Interviewer: The target is a DUF3630 family protein from Gammaproteobacteria: MTRSVTGRLKEDPKVIVERLVRLADKHDVEFEGDSEKGYAKGKGFHVEYLVVGESCTLTVTKKPLLIPWSLVESQLEKLFND

The starting binder is an antibody Fv: VH: EVQLVESGGGLVQPGGSLRLSCAASGFDISNYKMHWVRQAPGKGLEWVAYIRPRSGKTYYADSVKGRFTISADTSKNTAYLQMNSLRAEDTAVYYCARMDLFSSETLSSEAYWGQGTLVTVSS VL: DIQMTQSPSSLSASVGDRVTITCRASQSIDDDLAWYQQKPGKAPKLLIYSATRLQSGVPSRFSGSRSGTDFTLTISSLQPEDFATYYCQQYYTGGPWTFGQGTKVEIK

In silico complex, binder last:
Amino acid sequence: MTRSVTGRLKEDPKVIVERLVRLADKHDVEFEGDSEKGYAKGKGFHVEYLVVGESCTLTVTKKPLLIPWSLVESQLEKLFND
Amino acid sequence: EVQLVESGGGLVQPGGSLRLSCAASGFDISNYKMHWVRQAPGKGLEWVAYIRPRSGKTYYADSVKGRFTISADTSKNTAYLQMNSLRAEDTAVYYCARMDLFSSETLSSEAYWGQGTLVTVSS
Amino acid sequence: DIQMTQSPSSLSASVGDRVTITCRASQSIDDDLAWYQQKPGKAPKLLIYSATRLQSGVPSRFSGSRSGTDFTLTISSLQPEDFATYYCQQYYTGGPWTFGQGTKVEIK
Repeated sequence: MTRSVTGRLKEDPKVIVERLVRLADKHDVEFEGDSEKGYAKGKGFHVEYLVVGESCTLTVTKKPLLIPWSLVESQLEKLFND
Repeated sequence: EVQLVESGGGLVQPGGSLRLSCAASGFDISNYKMHWVRQAPGKGLEWVAYIRPRSGKTYYADSVKGRFTISADTSKNTAYLQMNSLRAEDTAVYYCARMDLFSSETLSSEAYWGQGTLVTVSS
Repeated sequence: DIQMTQSPSSLSASVGDRVTITCRASQSIDDDLAWYQQKPGKAPKLLIYSATRLQSGVPSRFSGSRSGTDFTLTISSLQPEDFATYYCQQYYTGGPWTFGQGTKVEIK
């Protein structure tokens, strides 16, 4: 079971990736990828991303059992909205 | 085009040392795990180590832990495997690899391997 | 470390046969399993990822399946070019990756 959200990037993907690598290392989250695609795994989550132009799709392929999908989807949507 | 080229293999005595290099082109290694995988003659594949070059985090197979060190120089786009205290059972072809393995239907997985470099540990 | 037990170690089959190769993980790895084909003197080629997903350009006679920690690669109708050694490989998060010991498929 997976859920995806697509939104528009606000920053250069290269800058976002470098920020994510630092954040992932700080929180012991496995992160791999470049400005086009990649993944993050940790804390019971597995999230993959794909960038096409200014569009980014985040796909959650795994979540902790006790966290509802509705919460996951709302948090993903917030990443693209203020 | 993604390419990986290994070098540095050769003949070495037991207890000796050798450093392998993996020169990458077509991508920035700082964004990916870089792997070493070895294959002894007539035997199966054995994963050896990987590094996340940007953070410097490393992982090793138990069989090489304490003897091998994986490293990366992102300014040269090159990964290395320093092999110390070599043993006869370390004799193998050593592959460098980038393995982009995903789970979702929206991403394609890819595996990129070098040609391999032979390390022979013999008296 | 997660152990991958692959069987059989070798098999002989005729063109057109259905071939089945299995791997068992020593613990849950979700669907984080890949299958590779390797021919002599060549680097491995990715066939299947995420246990069941066929890599682009791989013939549809190859398929993968999962039941718990048991994973299967099936070749529905063996072709002459399928003579090779096959490996499973787990890529579960948070630790070392491991390969199964391999299955050599020989054409009679």

Where do they meet?

Designer: Mainly on the target's strands, where acidic Glu30, Glu32 and Glu48 lie alongside Tyr39, Lys37 and Lys41. The heavy chain also reaches a helix bearing Glu18 and Val21. Binder residues carry H: or L: for the heavy or light chain, target residues have no prefix, and numbering is sequential along each chain. All structures and binding effects here are computed, not measured.

Interviewer: Is binding lower or higher after H:p.Lys33Arg + L:p.Asp32Ser?

Designer: Predicted to be lower. In the baseline, the best design so far, H:Lys33 forms a salt bridge with Glu30 and hydrogen bonds with Glu32 and Tyr39, while L:Asp32 pairs with Lys41. Arginine is bulkier and serine gives up the charge, but the variant has no reliable pose, so neither can be singled out.

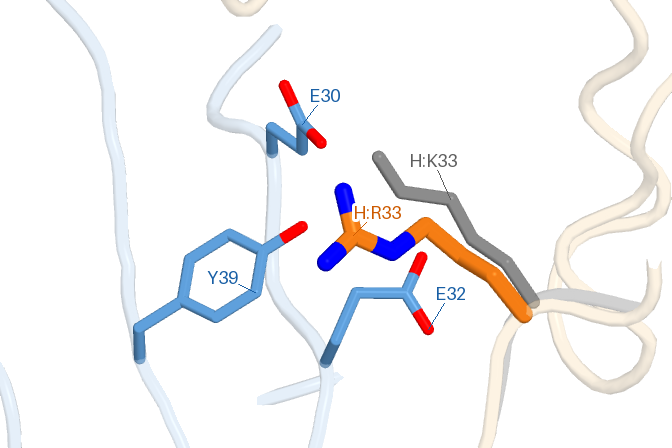
H:p.Lys33Arg overlaid on the earlier pose near Glu30, Glu32 and Tyr39, with the old side chain gray, the new one orange and target residues blue. Here and below, any dashes link polar atoms that lie close in one sampled model; the text follows the consensus of the predictions, so the two can differ.

Interviewer: Should I expect L:p.Gly95Pro to boost binding?

Designer: No, expect a decline. L:Gly95 has no stable target contact, yet with proline the complex cannot be placed confidently. Contacts don't explain this; proline may restrict a backbone shape that CDR-L3 needs.

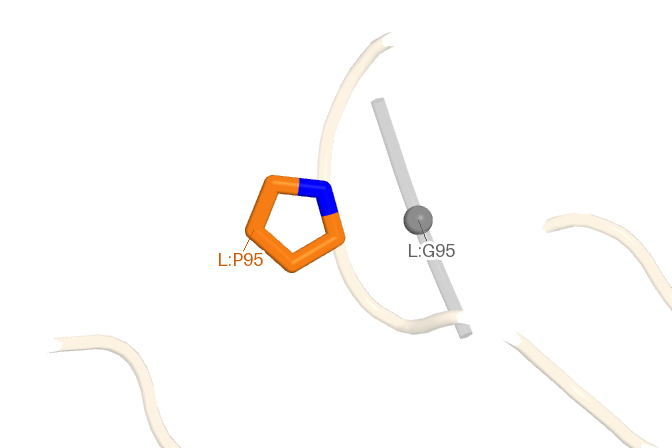
L:p.Gly95Pro, with no target residue near enough to draw.

Interviewer: What happens to binding with H:p.Ser55Gly?

Designer: Predicted binding increases, and this becomes the baseline. H:Ser55 only grazes Asp25, and glycine makes no lasting contact. However, H:Arg52 gains a salt bridge to Asp25, and L:Tyr91 and L:Tyr92 gain backbone hydrogen bonds with Lys41, although bonds to Lys37 and Glu30 go elsewhere. Glycine perhaps gives CDR-H2 room to settle.

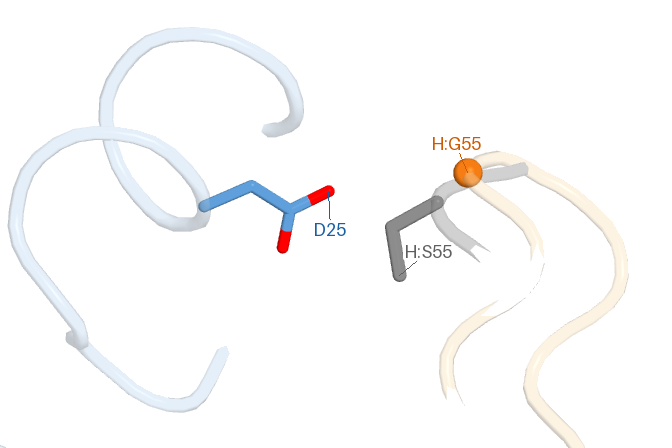
H:p.Ser55Gly beside Asp25.

Interviewer: Were the binder to carry H:p.Lys57His + H:p.Leu107Lys, how would it fare?

Designer: Likely far worse than the baseline, with no trustworthy pose. H:Lys57 sits at the fringe of Asp25 and Asp28, and H:Leu107 rests against Lys37, Glu48 and Leu50. Lysine there would bring charge to a leucine contact and near another lysine, while histidine weakens the attraction to the aspartates. Either could matter.

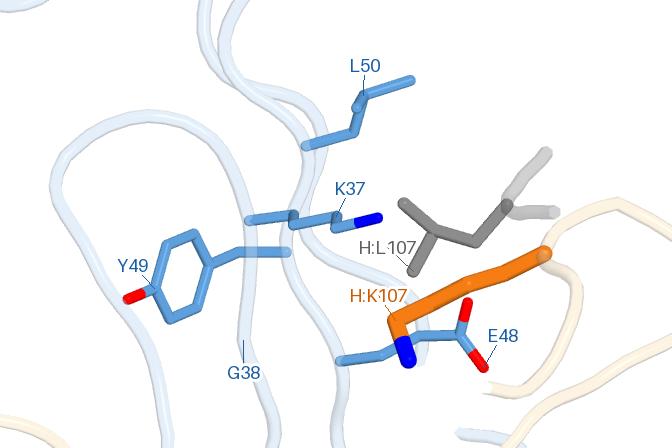
H:p.Leu107Lys with Lys37, Gly38, Glu48, Tyr49 and Leu50.

Interviewer: Does H:p.Tyr32Arg + H:p.Asp100Tyr improve recognition of the target?

Designer: Yes, modelled recognition improves, and both are carried forward. At H:32, a hydrogen bond to Asp34 becomes a salt bridge. H:Asp100 sits uncomfortably near the like-charged Glu32, whereas tyrosine lies against Glu32, Gly33, Lys37 and Tyr39 and bonds to the Lys37 backbone. H:Ser108 and H:Glu110 also engage Lys37. Both mutations suit this acidic patch, so the credit stays with the pair.

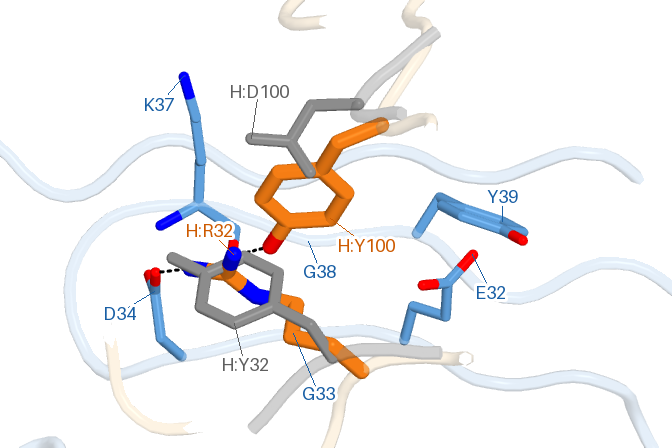
H:p.Tyr32Arg + H:p.Asp100Tyr with Glu32, Gly33, Asp34, Lys37, Gly38 and Tyr39.

Interviewer: Is binding lower or higher after L:p.Tyr92Arg?

Designer: Neither; the prediction is essentially the same, so the baseline stays. Both residues bond to Lys41 through their backbone, which probably leaves the side chain some freedom.

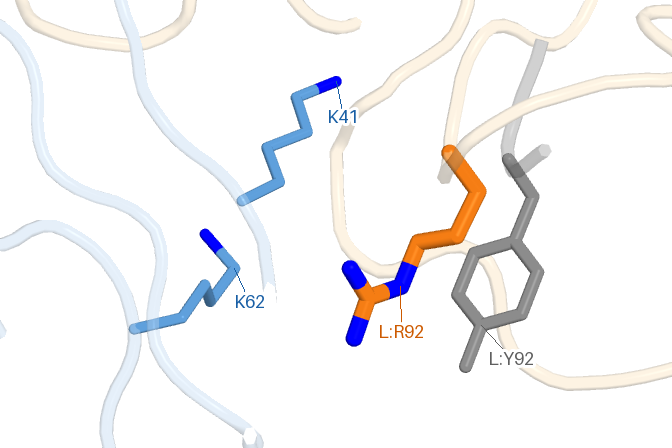
L:p.Tyr92Arg near Lys41 and Lys62.

Interviewer: Should I expect a boost from H:p.Glu110Trp?

Designer: No, expect a steep decline. H:Glu110, in CDR-H3, forms a salt bridge with Lys37, and tryptophan finds no steady partner. Hydrogen bonds from H:Ser108 to Lys37 and L:Tyr92 to Lys41 also disappear. Lost charge or added bulk could be responsible.

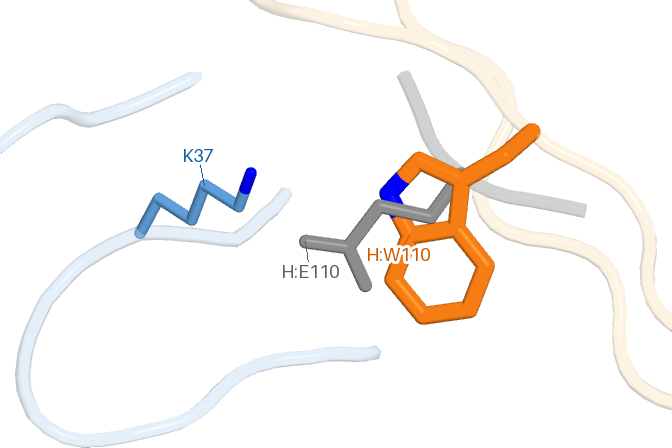
H:p.Glu110Trp near Lys37.

Interviewer: Suppose we introduce H:p.Ser104Thr. What happens?

Designer: Predicted binding stays put, and serine remains. Threonine keeps the hydroxyl and the same backbone and side-chain hydrogen bonds to Glu48. Its extra methyl seems tolerated without adding anything.

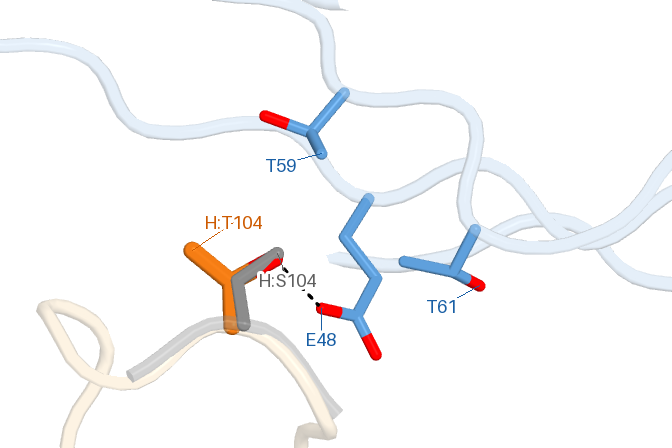
H:p.Ser104Thr with Glu48, Thr59 and Thr61.

Interviewer: How would H:p.Phe102Glu + L:p.Gly94Asn fare against the baseline?

Designer: Likely far worse. H:Phe102 covers Lys37, Gly38, Tyr39 and Glu48. Glutamate keeps Tyr39, touches His46 and pairs with Lys41, but abandons the rest, and H:Tyr100 loses its hold on Glu32 and Lys37. L:94 only skims the target either way. I suspect the missing ring, though the pair doesn't isolate it.

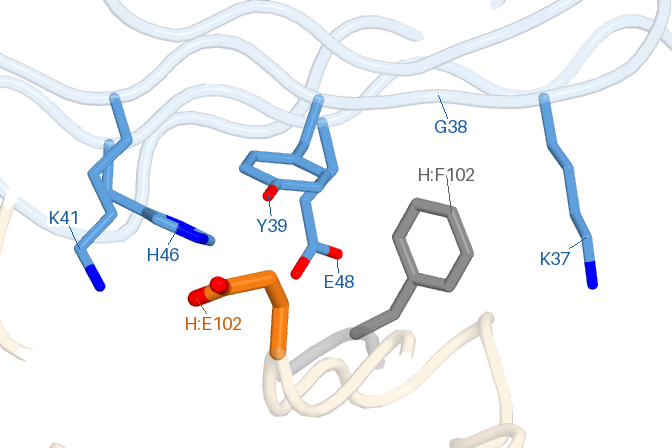
H:p.Phe102Glu with Lys37, Gly38, Tyr39, Lys41, His46 and Glu48.

Interviewer: Does H:p.Phe102Leu confer better recognition?

Designer: No, predicted recognition worsens sharply. Leucine still meets Tyr39 and Glu48 but no longer Lys37 or Gly38, and H:Ser108 drops a bond to Lys37. Being hydrophobic is apparently insufficient: a flat ring can lie over the surface that glycine leaves open.

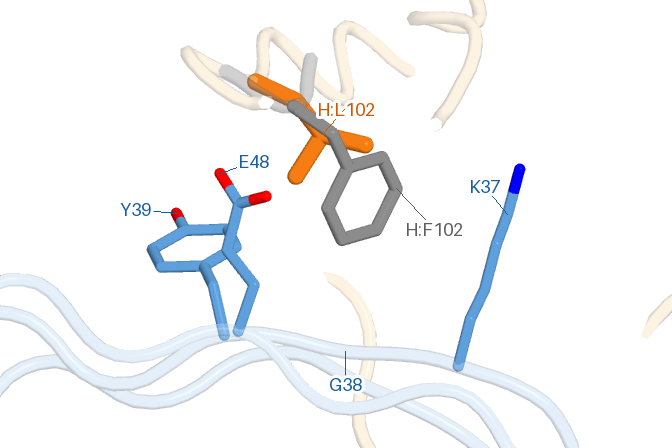
H:p.Phe102Leu with Lys37, Gly38, Tyr39 and Glu48.

Interviewer: Is binding lower or higher after H:p.Glu110Gln?

Designer: Much lower, by prediction. Glutamine is nearly glutamate's shape but neutral, and the Lys37 salt bridge vanishes with nothing in its place. H:Tyr100 also loses its bond to the Lys37 backbone. Taken with tryptophan, this suggests that the negative charge itself matters.

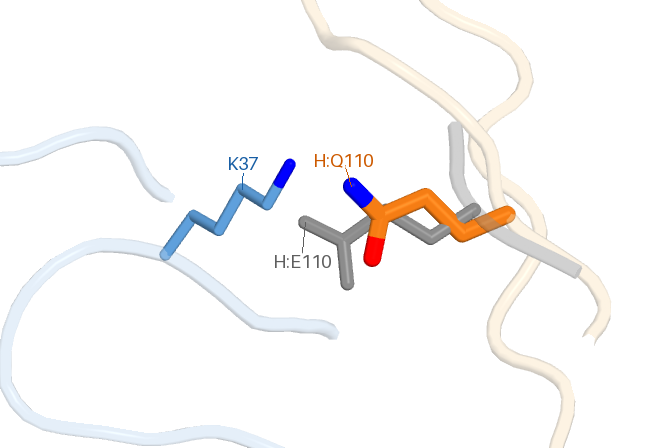
H:p.Glu110Gln near Lys37.

Interviewer: Should I expect H:p.Lys33Leu to boost binding?

Designer: No, expect essentially no change, so lysine stays. Leucine forfeits the Glu30 salt bridge but keeps the packing and backbone hydrogen bond with Glu32, while L:Tyr92 trades Lys41 for Lys62. That bridge looks dispensable, or the shifts elsewhere offset its loss.

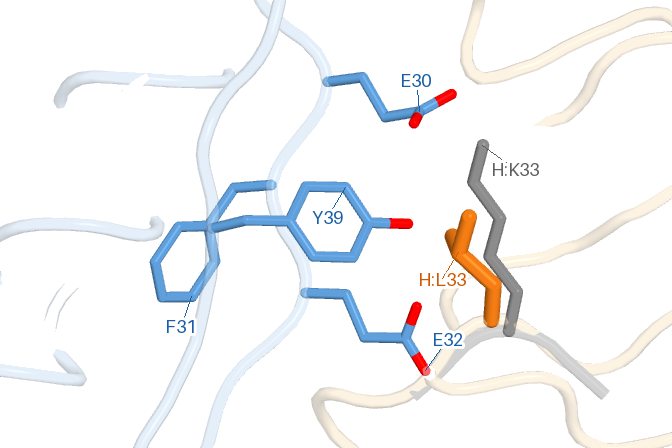
H:p.Lys33Leu with Glu30, Phe31, Glu32 and Tyr39.

Interviewer: What happens to binding if H:p.Phe102Trp goes in?

Designer: Predicted binding decreases. Tryptophan retains Gly38 and Glu48 but loses Lys37 and Tyr39, and the H:Ser108 bond to Lys37 goes again. The larger ring presumably cannot sit as phenylalanine does, so fit seems to count as well as aromatic character.

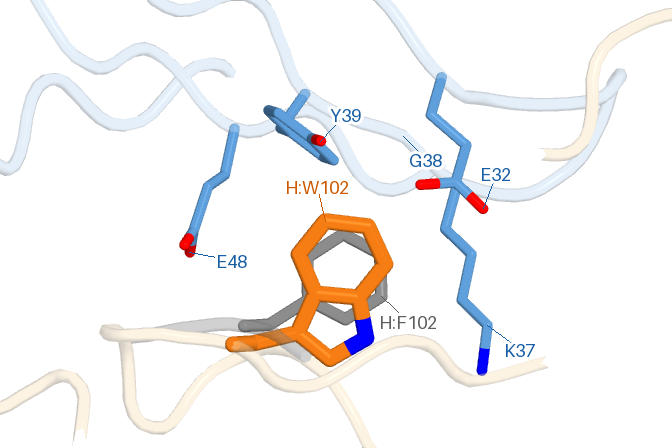
H:p.Phe102Trp with Glu32, Lys37, Gly38, Tyr39 and Glu48.

Interviewer: Were the binder to carry H:p.Asn31Tyr, how would it compare?

Designer: Likely better, and it becomes the baseline. H:Asn31, in CDR-H1, offers just a backbone-to-backbone hydrogen bond with Gly33. Tyrosine preserves that and reaches the helix, lying on Val17 and Val21 and hydrogen bonding to Glu18. A ring with a polar tip seems well suited to valines bordered by an acid.

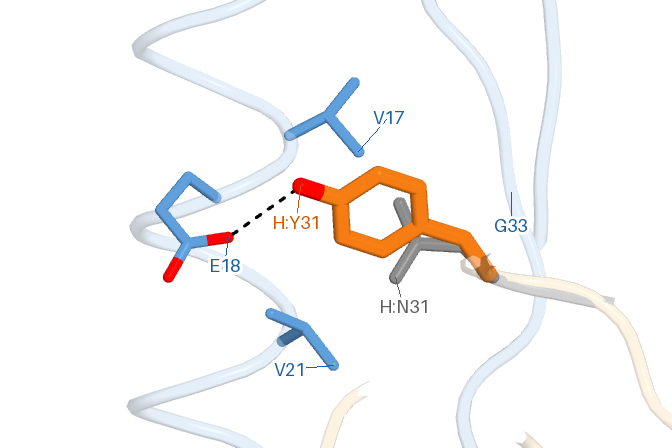
H:p.Asn31Tyr with Val17, Glu18, Val21 and Gly33.

Interviewer: Does H:p.Arg52His + L:p.Tyr91Asp improve recognition?

Designer: No, computed recognition worsens greatly. H:Arg52 bridges to Asp25 and bonds to the Phe31 backbone; the shorter, mostly neutral histidine merely brushes Glu30 and Phe31. L:Tyr91 has a backbone bond with Lys41, which aspartate hardly reaches despite its opposite charge. Both positions lose their grip, so I can't apportion the damage.

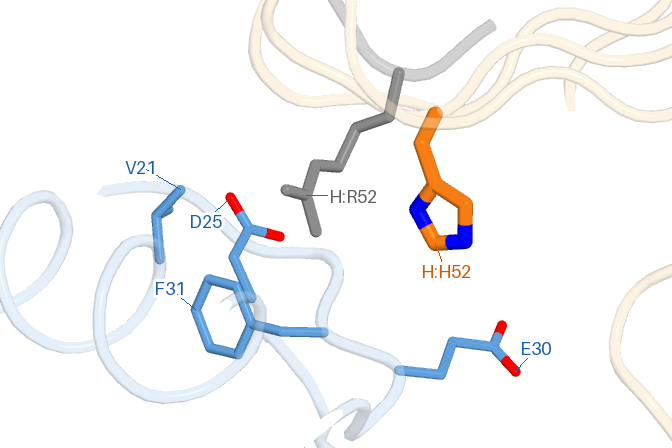
H:p.Arg52His with Val21, Asp25, Glu30 and Phe31.

Interviewer: Is binding lower or higher after H:p.Tyr31Phe + L:p.Asp32Glu?

Designer: Lower in the prediction. Phenylalanine keeps the valine contacts and the Gly33 bond but lacks the hydroxyl for Glu18, and H:Arg54 slips off Val21. L:Glu32 still pairs with Lys41. The hydroxyl is a plausible cause, though the longer acid may contribute.

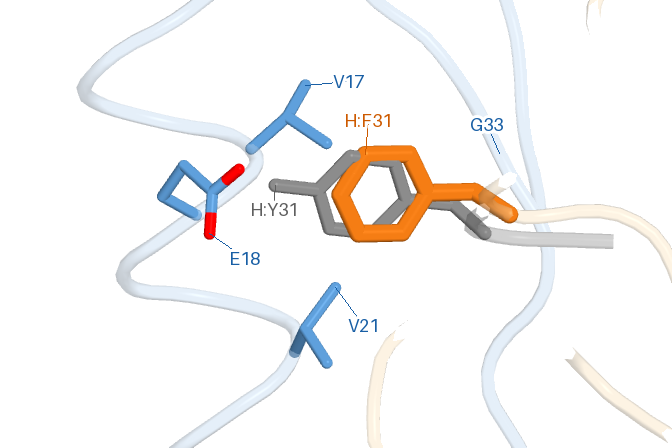
H:p.Tyr31Phe with Val17, Glu18, Val21 and Gly33.

Interviewer: Should I expect H:p.Arg54Lys to boost binding?

Designer: No, expect a decline. H:Arg54 pairs with Glu18 and leans on Val21, despite the like charge of nearby Arg22. Lysine holds no consistent contact. Charge alone seems inadequate; arginine's reach and broad, flat tip probably let it serve both partners.

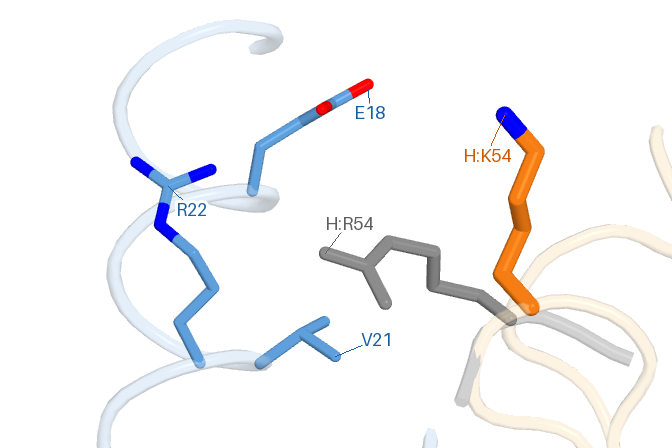
H:p.Arg54Lys with Glu18, Val21 and Arg22.

Interviewer: Which design comes out best overall?

Designer: The one carrying H:p.Asn31Tyr + H:p.Tyr32Arg + H:p.Ser55Gly + H:p.Asp100Tyr. It is predicted to bind far better than the start, with moderate confidence in the modelled interface.

Its sequence is: VH: EVQLVESGGGLVQPGGSLRLSCAASGFDISYRKMHWVRQAPGKGLEWVAYIRPRGGKTYYADSVKGRFTISADTSKNTAYLQMNSLRAEDTAVYYCARMYLFSSETLSSEAYWGQGTLVTVSS VL: DIQMTQSPSSLSASVGDRVTITCRASQSIDDDLAWYQQKPGKAPKLLIYSATRLQSGVPSRFSGSRSGTDFTLTISSLQPEDFATYYCQQYYTGGPWTFGQGTKVEIK

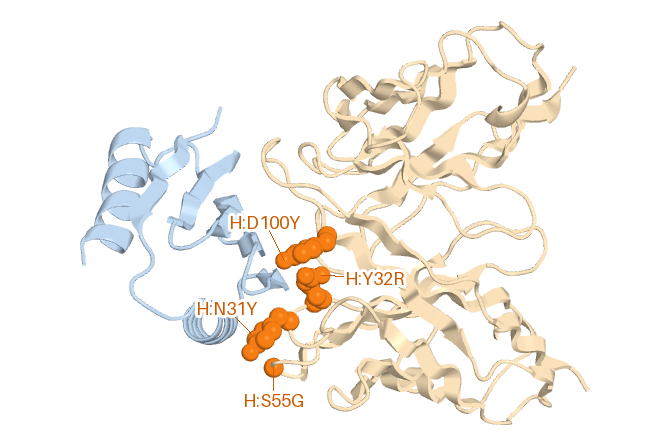
The whole final complex, with the target pale blue, the binder pale orange and side chains that differ from the start as orange spheres.

Interviewer: What does this target want from a binder?

Designer: The predictions favor well-fitted rings surrounded by matched charges. On the strands, that means phenylalanine at H:102 over Lys37, Gly38 and Tyr39, and a negative charge at H:110 for Lys37. Tyrosine at H:100 and arginine at H:32, facing Asp34, are favored as a pair. On the helix, they favor tyrosine at H:31 and arginine at H:54 for Glu18 and Val21, with glycine at H:55 and H:Arg52 reaching Asp25.

There is some latitude at H:33, H:104 and L:92, where substitutions that keep the backbone bonds come out about even. The predictions argue against neutralizing H:110, shrinking or enlarging the H:102 side chain, putting proline at L:95, and treating lysine as a stand-in for H:Arg54.